# Reading a Bacteriocin's Surface Through an Antibody's Loops

## The target and its site

The target is a lactococcin 972 family bacteriocin from Cellulomonadaceae, possibly one domain of a longer protein. Bacteriocins are antibacterial proteins that bacteria make.

Target sequence: MVWGAAGAANATITSPGGGTWDSGASAKLVWSDYHHPSKTHRSSVVGEIYYTSDWTAPGLWSYAATYAKLSGNKAYWDVK

The binder is an antibody Fv, with heavy-chain residues marked H: and light-chain residues marked L:, each chain numbered sequentially. Residues without a prefix belong to the target.

Starting design: VH: EVKLVESGGGLVKPGGSLKLSCAASGFTLSDYSMSWVRQTADKRLEWVASIFPKGLIDYSGSVKGRFTISRDIARNILYLQMSSLRSEDTAMYYCARGYRNRMELDHWGQGTLVTVSS VL: DVVVTQTPLSLPVSLGDQASISCRSSEVIVSEDGQIFLEWYLQKPGQSPKLLIYKASNRAPGVPDRFSGSGSGTDFTLKISRVEAEDLGVYYCFDSFNVEYKFGGGTKLEIK

Here is the predicted structure of the unmutated complex.
């Protein structure tokens, strides 16, 4: 999933896919941190590079971050 | 209890070098963004450098090329290697813990004083 | 470069007064995802700074509800509804979004 469907303004954390998603971007970096209590999951970002975390076991956080580009930064979560 | 203790400050001549340390306890340093922030005698605060959990690093333009932020994850210590010091680098240097990918500096040490003077 | 301006530089008050502090940035402080990375810090005499407000309007844990933050874009405000003695010190806003993270110049809250 990409941004634009996030919750209320100023909210960092949402609950997409039944998990908890902490994502965002500043002028310096873009990140996607995701936790799912019962499903294998992962995180991805698009910034200066495209980076995808390893598939992560339920109950642990998956982490993805890279340096931000000027615009078009994206954050994703994924569940099996 | 989260605790941050800076050390390594002192008096140094222009062009000199110092290495600051920040001993962290009560949390795993590599799980948080860690920053150096300095305060000059006129009480202005200036962000200096940050390192993020994935090892991404960022510097203020005023110190880029002269300062190096690093960490020893095994010892839970944050460092700031300062080189080519100038009089305007004179400040109290704080170590601060932020949120993983954001500032939100929720814990600060007591600071260590760096004086750059002839 | 980004310029972050705080007003006033000094704010004398009586205990129980409302206080209002402005922070203005030369650049918009909103990320692509709508988050606002504007923070407020209080430094009490002889202490290190402490986080009061993050993302413009969220109180940090333990911060009394008499503190409230607001604003968007380039203009932000910190309000203290009833000033207490423990609130005295220097307040700083912090732009933690832009290429160069910048603190405002500070506002000293002091007794008349």
């Amino acid at each position: 999933m990409v941004w634009g469907a996030a919750g209320a303004a100023n909210a960092t954390i949402t609950s997409p896919g039944g998990g908890t998603w902490d994502s965002g971007a500043s002028a310096k970096l873009v990140w996607s941190d995701y936790h799912h209590p019962s499903k294998t999951h992962r995180s991805s970002v698009v910034g200066e590079i495209y980076y995808t975390s390893d598939w992560t076991a339920p109950g642990l956080w998956s982490y993805a971050a890279t340096y931000a580009k000027l615009s078009g930064n994206k954050a994703y979560w994924d569940v099996k | 209890e989260v605790k941050l203790v800076e050390s390594g400050g002192g008096l140094v001549k222009p062009g000199g070098s110092l290495k600051l340390s920040c001993a962290a306890s009560g949390f795993t340093l590599s799980d948080y963004s860690m920053s150096w922030v300095r305060q000059t005698a006129d009480k202005r605060l200036e962000w200096v450098a940050s390192i993020f959990p994935k090892g991404l690093i960022d510097y203020s333009g005023s110190v880029k090329g002269r300062f190096t932020i690093s960490r020893d994850i095994a010892r839970n210590i944050l460092y700031l290697q300062m080189s080519s010091l100038r009089s305007e680098d004179t400040a109290m240097y704080y170590c601060a813990r932020g949120y993983r990918n954001r500032m939100e500096l929720d814990h600060w040490g007591q600071g260590t004083l760096v004086t750059v003077s002839s | 470069d980004v310029v972050v301006t705080q007003t006033p530089l000094s704010l004398p008050v009586s205990l129980g007064d409302q206080a209002s502090i402005s922070c203005r940035s030369s650049e918009v402080i909103v990320s692509e995802d709508g988050q606002i990375f504007l923070e407020w810090y209080l430094q009490k005499p002889g202490q290190s700074p402490k986080l009061l407000i993050y993302k413009a309007s969220n109180r940090a844990p333990g911060v009394p509800d008499r503190f409230s933050g607001s604003g968007s874009g380039t203009d932000f405000t910190l309000k203290i509804s009833r000033v207490e003695a423990e609130d005295l010190g220097v307040y700083y806003c912090f732009d933690s979004f832009n290429v160069e993270y910048k603190f405002g110049g500070g506002t000293k809250l002091e007794i008349k």

The site mixes characters. Leu29, Trp31, Tyr63 and Tyr67 offer greasy and aromatic surface, Asp22 and Asp33 add negative charge, and Lys28 adds a positive one. A small-residue stretch, Ala8 to Ala11, lies near the light chain. In the starting model the heavy chain covers the aromatic and acidic part, while the light chain reaches Asn10 and the Ser26 to Lys28 loop.

All structures and binding effects described here are computed, not measured in a laboratory.

## CDR-L3 beside Lys28

The first mutant is L:N98R + L:V99Y, in CDR-L3, and it is a much poorer predicted binder than the starting design. L:Asn98 only grazes Ala27 and Lys28, and so does its arginine replacement. L:Val99 rests on Lys28 and bonds to it through its backbone; L:Tyr99 still touches Lys28 but loses that hydrogen bond, which may contribute to the drop.

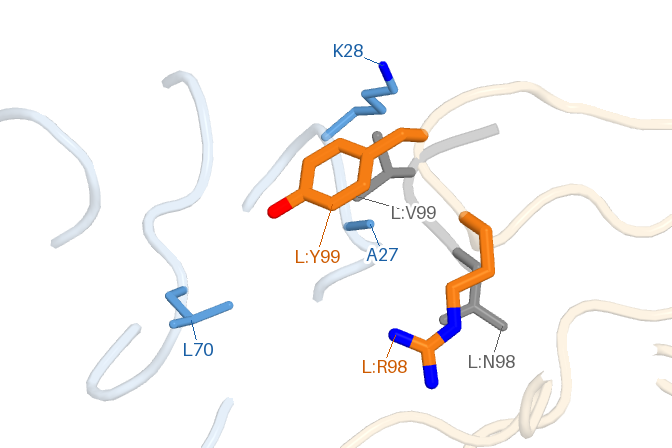
Close-up of L:V99Y + L:N98R near target residues Ala27, Lys28 and Leu70, with old side chains gray, new ones orange and the target blue. Here and below, any dashes link polar atoms that lie close in one sampled model; the text goes by what most predictions agree on, which may be fewer bonds.

## CDR-H2 on Leu29 and Tyr67, with its light-chain partners

H:L56D + L:D33I pairs CDR-H2 with CDR-L1, and its predicted affinity is far lower. H:Leu56 sits against Leu29, Ala65, Thr66 and Tyr67; H:Asp56 keeps only Leu29 and Tyr67. A charged side chain is probably a poor match for this largely nonpolar patch. L:Asp33 moves from Trp3 to Gly7 as isoleucine, and its share of the loss is unknown.

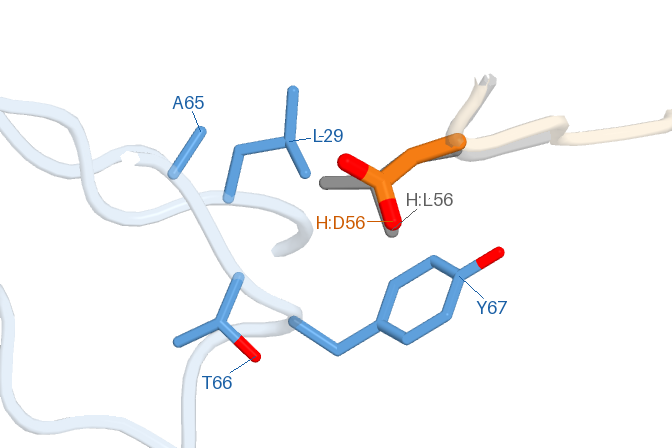
Close-up of H:L56D near target residues Leu29, Ala65, Thr66 and Tyr67.

Next comes H:L56V + L:S57T, which ranks worse than the running best, still the starting design. H:Val56 is nonpolar but smaller than leucine, and it loses Ala65 and Thr66. In CDR-L2, L:Ser57 hydrogen-bonds to Asn10, and L:Thr57 has no steady target contact. Either loss could matter.

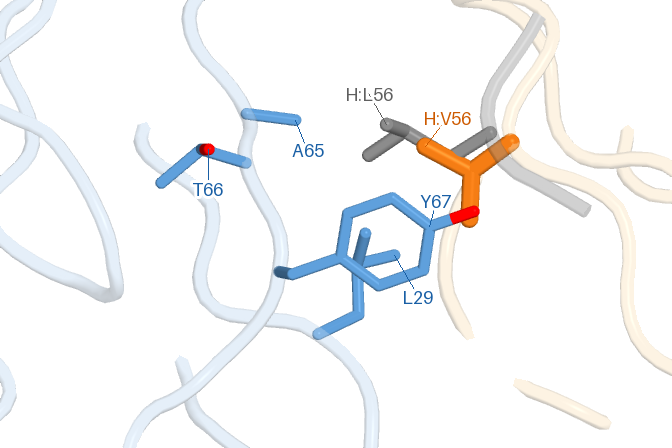
Close-up of H:L56V near target residues Leu29, Ala65, Thr66 and Tyr67.

With H:L56V + H:I57E, predicted binding is strongly reduced. H:Val56 shows the same shrunken contact as before. H:Glu57 keeps the backbone hydrogen bond that H:Ile57 makes to Tyr67, so the contacts do not explain why this mutant falls further than the previous one. Nearby, the salt bridge to Asp22 passes from H:Arg102 to H:Arg100.

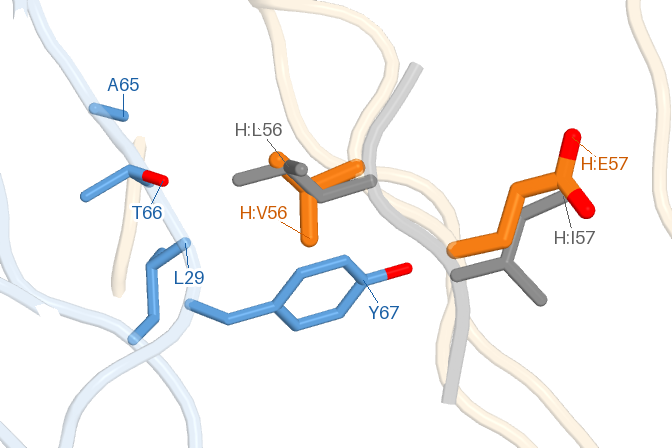
Close-up of H:L56V + H:I57E near target residues Leu29, Ala65, Thr66 and Tyr67.

L:K55H + L:F97I, in CDR-L2 and CDR-L3, is a poorer predicted binder. L:Lys55 bonds to Asn10 through its backbone, and L:His55 has no steady contact there. L:Ile97 still touches Ser26 and keeps the backbone pairing with Ala27 that L:Phe97 makes. The lost Asn10 contact may therefore count, though swapping an aromatic side chain for an aliphatic one could too.

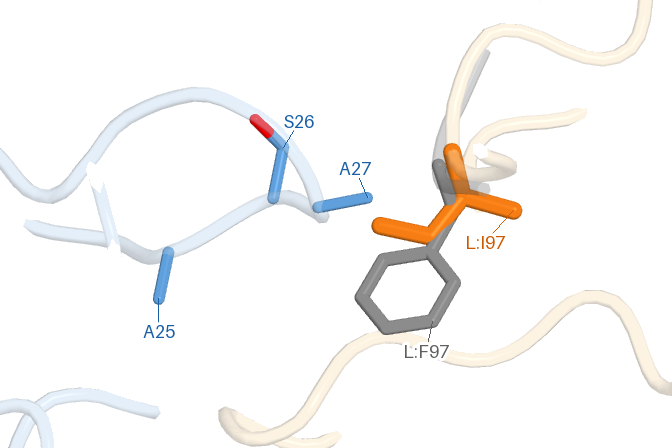
Close-up of L:F97I near target residues Ala25, Ser26 and Ala27.

H:L56I + H:R100Y + L:S96D spans CDR-H2, CDR-H3 and CDR-L3, and it ranks far worse. Before the change, H:Leu56 covers its nonpolar patch, H:Arg100 lies against Tyr63, and L:Ser96 grazes Ser26. The model does not settle on a reliable placement for the mutant, so its new contacts cannot be read and no single mutation can be blamed.

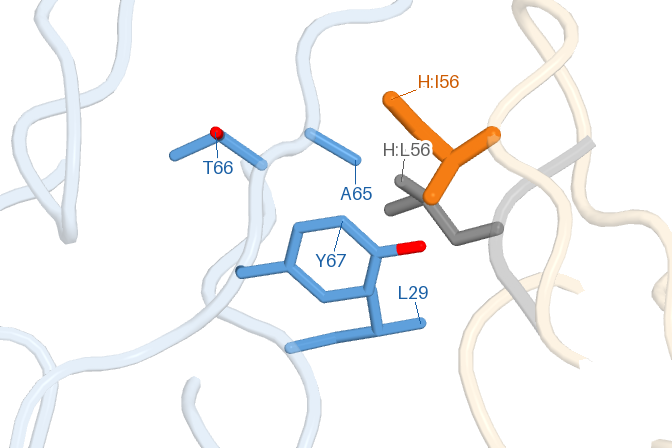
Close-up of H:L56I near target residues Leu29, Ala65, Thr66 and Tyr67.

## The CDR-H2 tip near Tyr63

H:K54N + L:Y101W is a better predicted binder and becomes the running best. H:Lys54 only skims Tyr51, Tyr63 and Ala65. H:Asn54 settles against all of them and Ala64, and its side chain hydrogen-bonds to the backbone of Ala65. In CDR-L3, L:Trp101 gains firmer contact with Lys28 than tyrosine had. The whole pose shifts, bringing H:Asp31 and H:Pro53 onto Tyr63, so the gain cannot be divided between the mutations. A short polar side chain at the tip and a broad aromatic one at Lys28 are both plausible contributors.

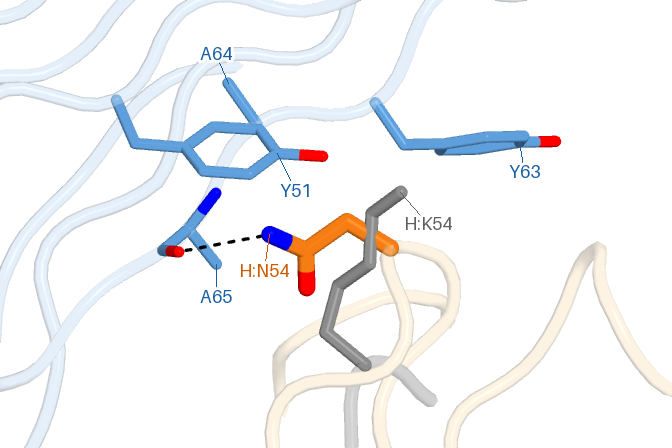
Close-up of H:K54N near target residues Tyr51, Tyr63, Ala64 and Ala65.

For H:P53M + H:N54F, at the same tip, predicted affinity is much lower than for the running best. H:Met53 still touches Tyr63, as H:Pro53 does. H:Phe54 keeps Tyr63, Ala64 and Ala65 but loses Tyr51 and the hydrogen bond to Ala65, which a phenylalanine side chain cannot replace. H:Asp31 also loses Tyr63. Lost polar contact is a likely factor, not a proven one.

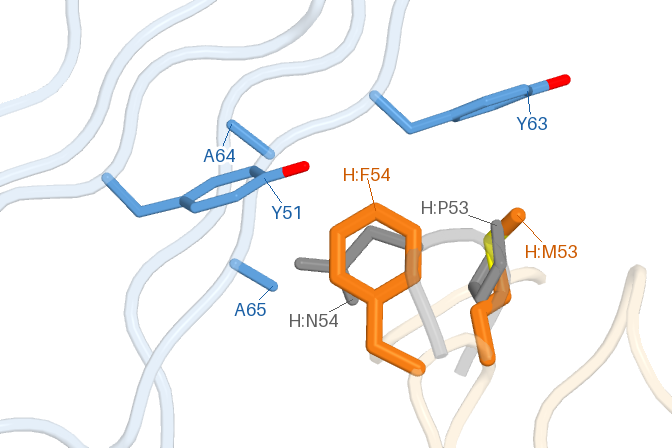
Close-up of H:N54F + H:P53M near target residues Tyr51, Tyr63, Ala64 and Ala65.

## CDR-L1 and the heavy-chain core

L:G34N + L:F37G, both in CDR-L1, leaves predicted binding essentially unchanged, and the running best stays. Position 34 has no steady target contact before or after. L:Phe37 lies on Ser26 and Trp31, while L:Gly37 touches neither steadily. Losing an aromatic contact at no visible cost suggests this one matters little, although a new hydrogen bond from H:Asp58 to Tyr67 may compensate.

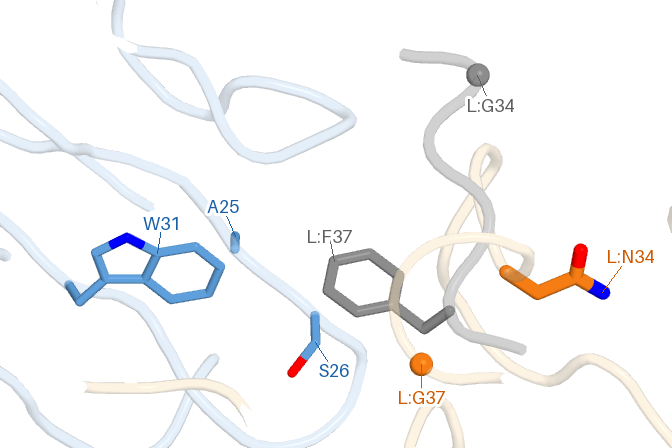
Close-up of L:F37G + L:G34N near target residues Ala25, Ser26 and Trp31.

H:F52V + H:L56P + H:R100L changes CDR-H2 and CDR-H3, and it is expected to reduce affinity greatly. H:Phe52 rests on Leu29, which the smaller H:Val52 merely grazes. H:Pro56 holds the nonpolar patch, so contacts alone do not count against it. H:Arg100 forms salt bridges with Asp22 and Asp33; uncharged H:Leu100 touches both but cannot pair with either. That lost charge pairing is a reasonable suspect, but the pose also shifts.

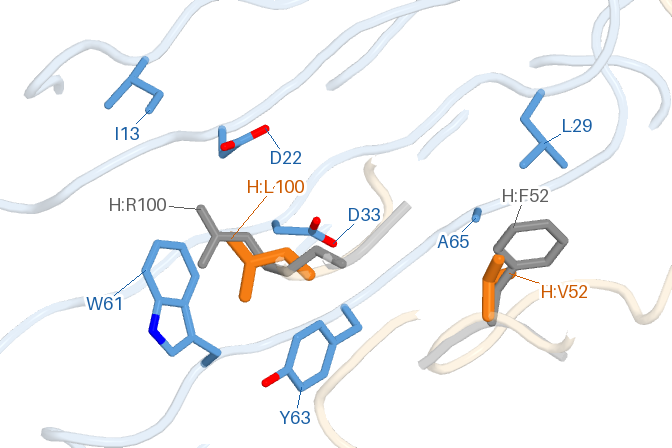
Close-up of H:R100L + H:F52V near target residues Ile13, Asp22, Leu29, Asp33, Trp61, Tyr63 and Ala65.

H:F52W + L:N98E + L:E100Y also ranks far below the running best. H:Phe52 starts on Leu29, while L:Asn98 and L:Glu100 lightly touch the Lys28 area. No dependable pose emerges for the mutant, so the contacts offer no explanation.

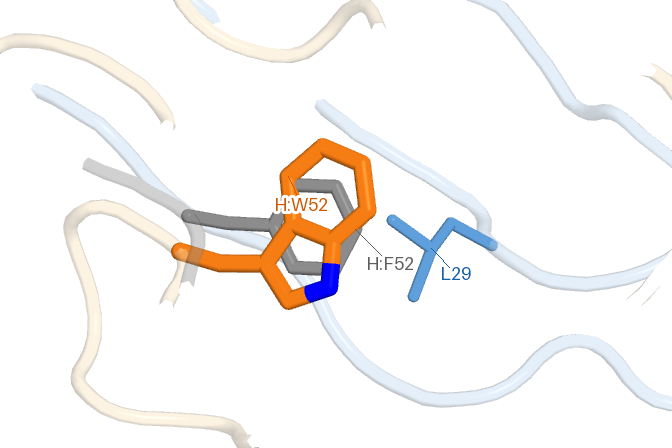
Close-up of H:F52W near target residue Leu29.

L:D33N + L:F37L returns to CDR-L1; predicted binding is improved, and this mutant becomes the running best. L:Asp33 grazes Ala8, whereas L:Asn33 sits firmly on Ala9. L:Leu37 gives up Trp31 and only brushes Ser26. Nearby, L:Gln35 reaches Ala11 and L:Trp101 reaches Leu29. Removing a charge beside small, nonpolar residues may help, but the two mutations are not separated.

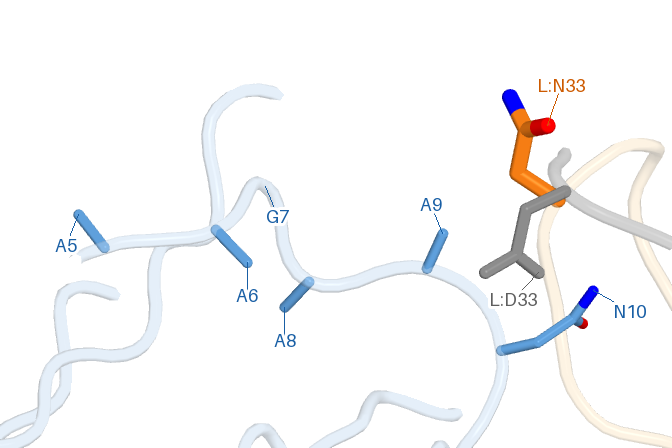
Close-up of L:D33N near target residues Ala5, Ala6, Gly7, Ala8, Ala9 and Asn10.

## CDR-H3 on the acidic patch, and the loops around it

H:N54Q + L:N98R ranks about level with the running best, which is kept. H:Gln54 stays on Tyr51, Tyr63 and Ala65 and adds Ala64, but loses the hydrogen bond to Ala65's backbone. That bond alone therefore seems not to decide the ranking. L:Arg98 grazes Ala27 and Lys28 just as asparagine does, so arginine here is not clearly harmful.

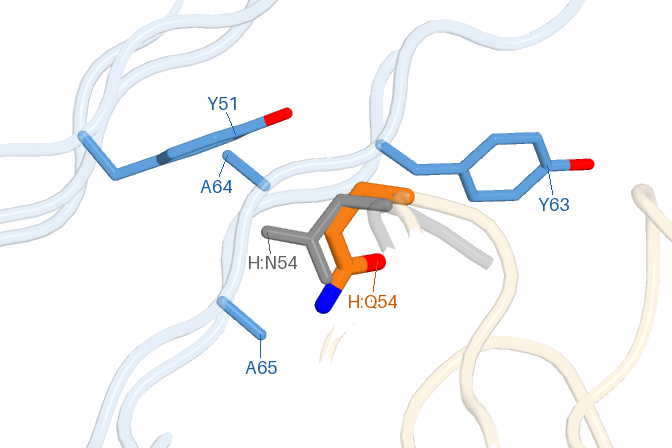
Close-up of H:N54Q near target residues Tyr51, Tyr63, Ala64 and Ala65.

H:G98S + H:N101T + H:M103I, all in CDR-H3, is a better predicted binder and the new running best. Positions 98 and 103 have no steady target contact in either version. H:Asn101 lies on Trp31 and hydrogen-bonds to Asp33; H:Thr101 does both and adds a backbone hydrogen bond to Asp33. H:Tyr99 also gains a hydrogen bond to Trp61. A small, neutral, polar residue plausibly suits position 101, but the other mutations may contribute indirectly.

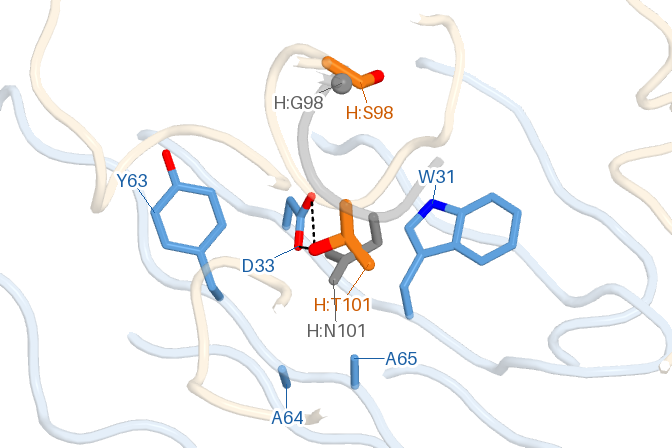
Close-up of H:N101T + H:G98S near target residues Trp31, Asp33, Tyr63, Ala64 and Ala65.

In CDR-L3, L:F97M + L:W101Y ranks worse. L:Met97 keeps Ser26 and the backbone pairing with Ala27, but loses the backbone hydrogen bond to Ser26. L:Trp101 spans Lys28 and Leu29, and the smaller tyrosine keeps only Lys28. Less aromatic surface may be part of the cost.

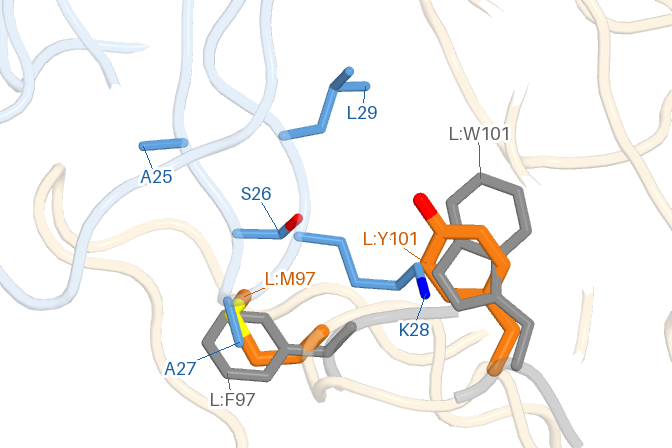
Close-up of L:F97M + L:W101Y near target residues Ala25, Ser26, Ala27, Lys28 and Leu29.

H:T101E + L:W101F joins CDR-H3 and CDR-L3, and predicted binding is sharply reduced. H:Glu101 touches Leu29, Trp31 and Ala65, but it loses threonine's hydrogen bonds and brings negative charge close to Asp33, where repulsion is likely. L:Phe101, like tyrosine before it, loses Leu29. Tyr63 also loses its contacts with H:Asp31 and H:Pro53.

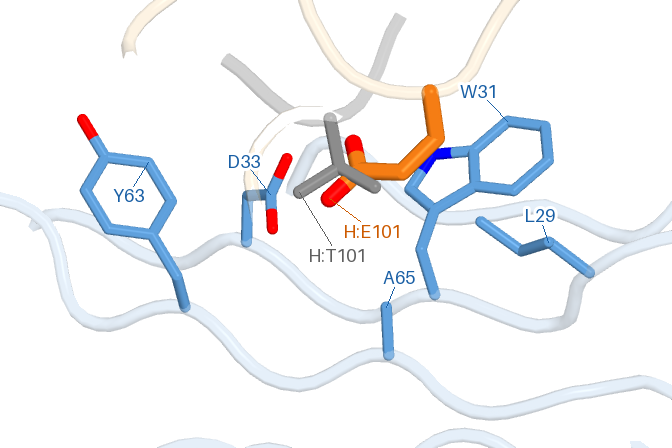
Close-up of H:T101E near target residues Leu29, Trp31, Asp33, Tyr63 and Ala65.

H:N54Q + L:N98G is a far poorer predicted binder. H:Gln54 again loses the hydrogen bond to Ala65, and this time Tyr51 as well. L:Gly98 grazes the same residues as asparagine. Since H:Gln54 did no visible harm alongside L:Arg98, glycine is under suspicion, but the CDR-H3 background has changed too. The contacts do not explain so large a drop.

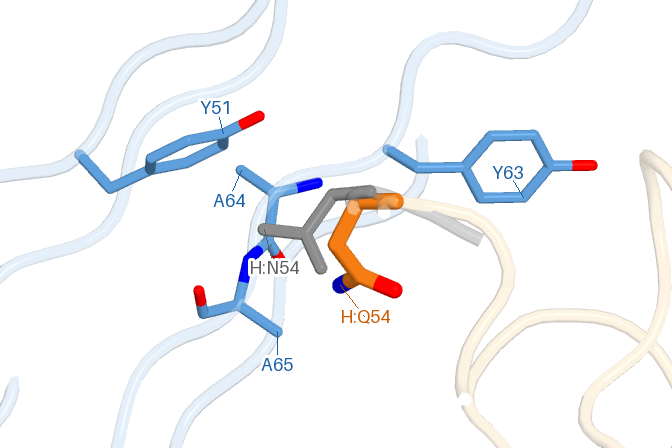
Close-up of H:N54Q near target residues Tyr51, Tyr63, Ala64 and Ala65.

H:D31A + L:L37T changes CDR-H1 and CDR-L1, and its predicted affinity is far lower. H:Asp31 lies against Tyr63 and hydrogen-bonds to it; H:Ala31 keeps only a backbone hydrogen bond. H:Arg100 also loses its contact with Tyr63 and Asp33. L:Leu37 and L:Thr37 both touch the target only lightly. Losing the polar side chain at H:31 is the likelier cause, though this pairing does not prove it.

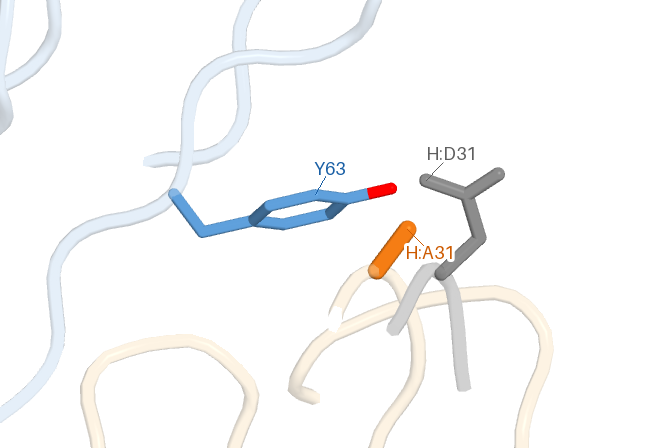
Close-up of H:D31A near target residue Tyr63.

## The finished interface

The overall best is the running best carrying H:K54N, L:Y101W, L:D33N, L:F37L, H:G98S, H:N101T and H:M103I. It ranks far better than the starting design, and its modelled interface is confident.

Final design: VH: EVKLVESGGGLVKPGGSLKLSCAASGFTLSDYSMSWVRQTADKRLEWVASIFPNGLIDYSGSVKGRFTISRDIARNILYLQMSSLRSEDTAMYYCARSYRTRIELDHWGQGTLVTVSS VL: DVVVTQTPLSLPVSLGDQASISCRSSEVIVSENGQILLEWYLQKPGQSPKLLIYKASNRAPGVPDRFSGSGSGTDFTLKISRVEAEDLGVYYCFDSFNVEWKFGGGTKLEIK

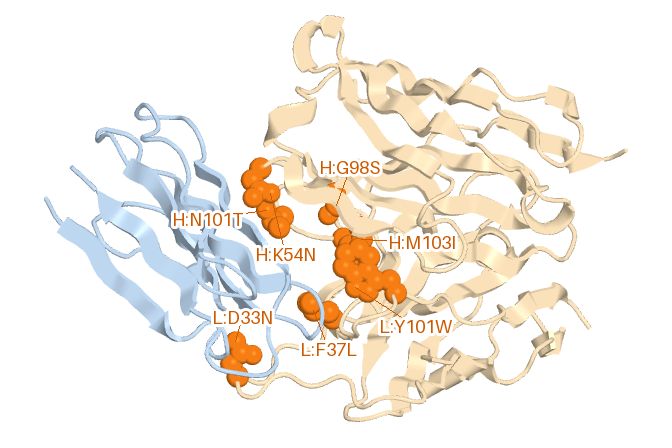
The whole final complex, with the target pale blue, the binder pale orange and side chains that differ from the start shown as orange spheres.

## What this target wants from a binder

The predictions favor a heavy chain that matches both the acidic and the aromatic surface. Arginines at H:100 and H:102 face Asp22, and both replacements tried at H:100 rank far worse, always in company. At H:101, near Asp33, a small neutral polar residue is favored and a negative charge is best avoided.

CDR-H2 favors leucine at H:56: aspartate, valine, isoleucine and proline all accompany losses, though none was tested alone. Phenylalanine at H:52 is likewise favored over valine or tryptophan, with the same doubt. At H:54, asparagine looks good, glutamine gives mixed results, and phenylalanine is a risk. Aspartate at H:31 appears worth keeping for Tyr63.

On the light chain, tryptophan at L:101 is the most consistent choice, reaching Lys28 and Leu29. Phenylalanine at L:97 and valine at L:99 are sensible to retain. Neutral asparagine at L:33 suits the small residues around Ala9, while L:37 seems not to need a large aromatic. L:98 depends on its partners: arginine appears in both a neutral and a much poorer mutant.

Overall, the predictions favor positive charge facing Asp22, nonpolar bulk over Leu29 and Tyr67, and compact polar groups near Asp33 and Ala65. They advise against placing negative charge beside Asp33 or in the nonpolar CDR-H2 patch.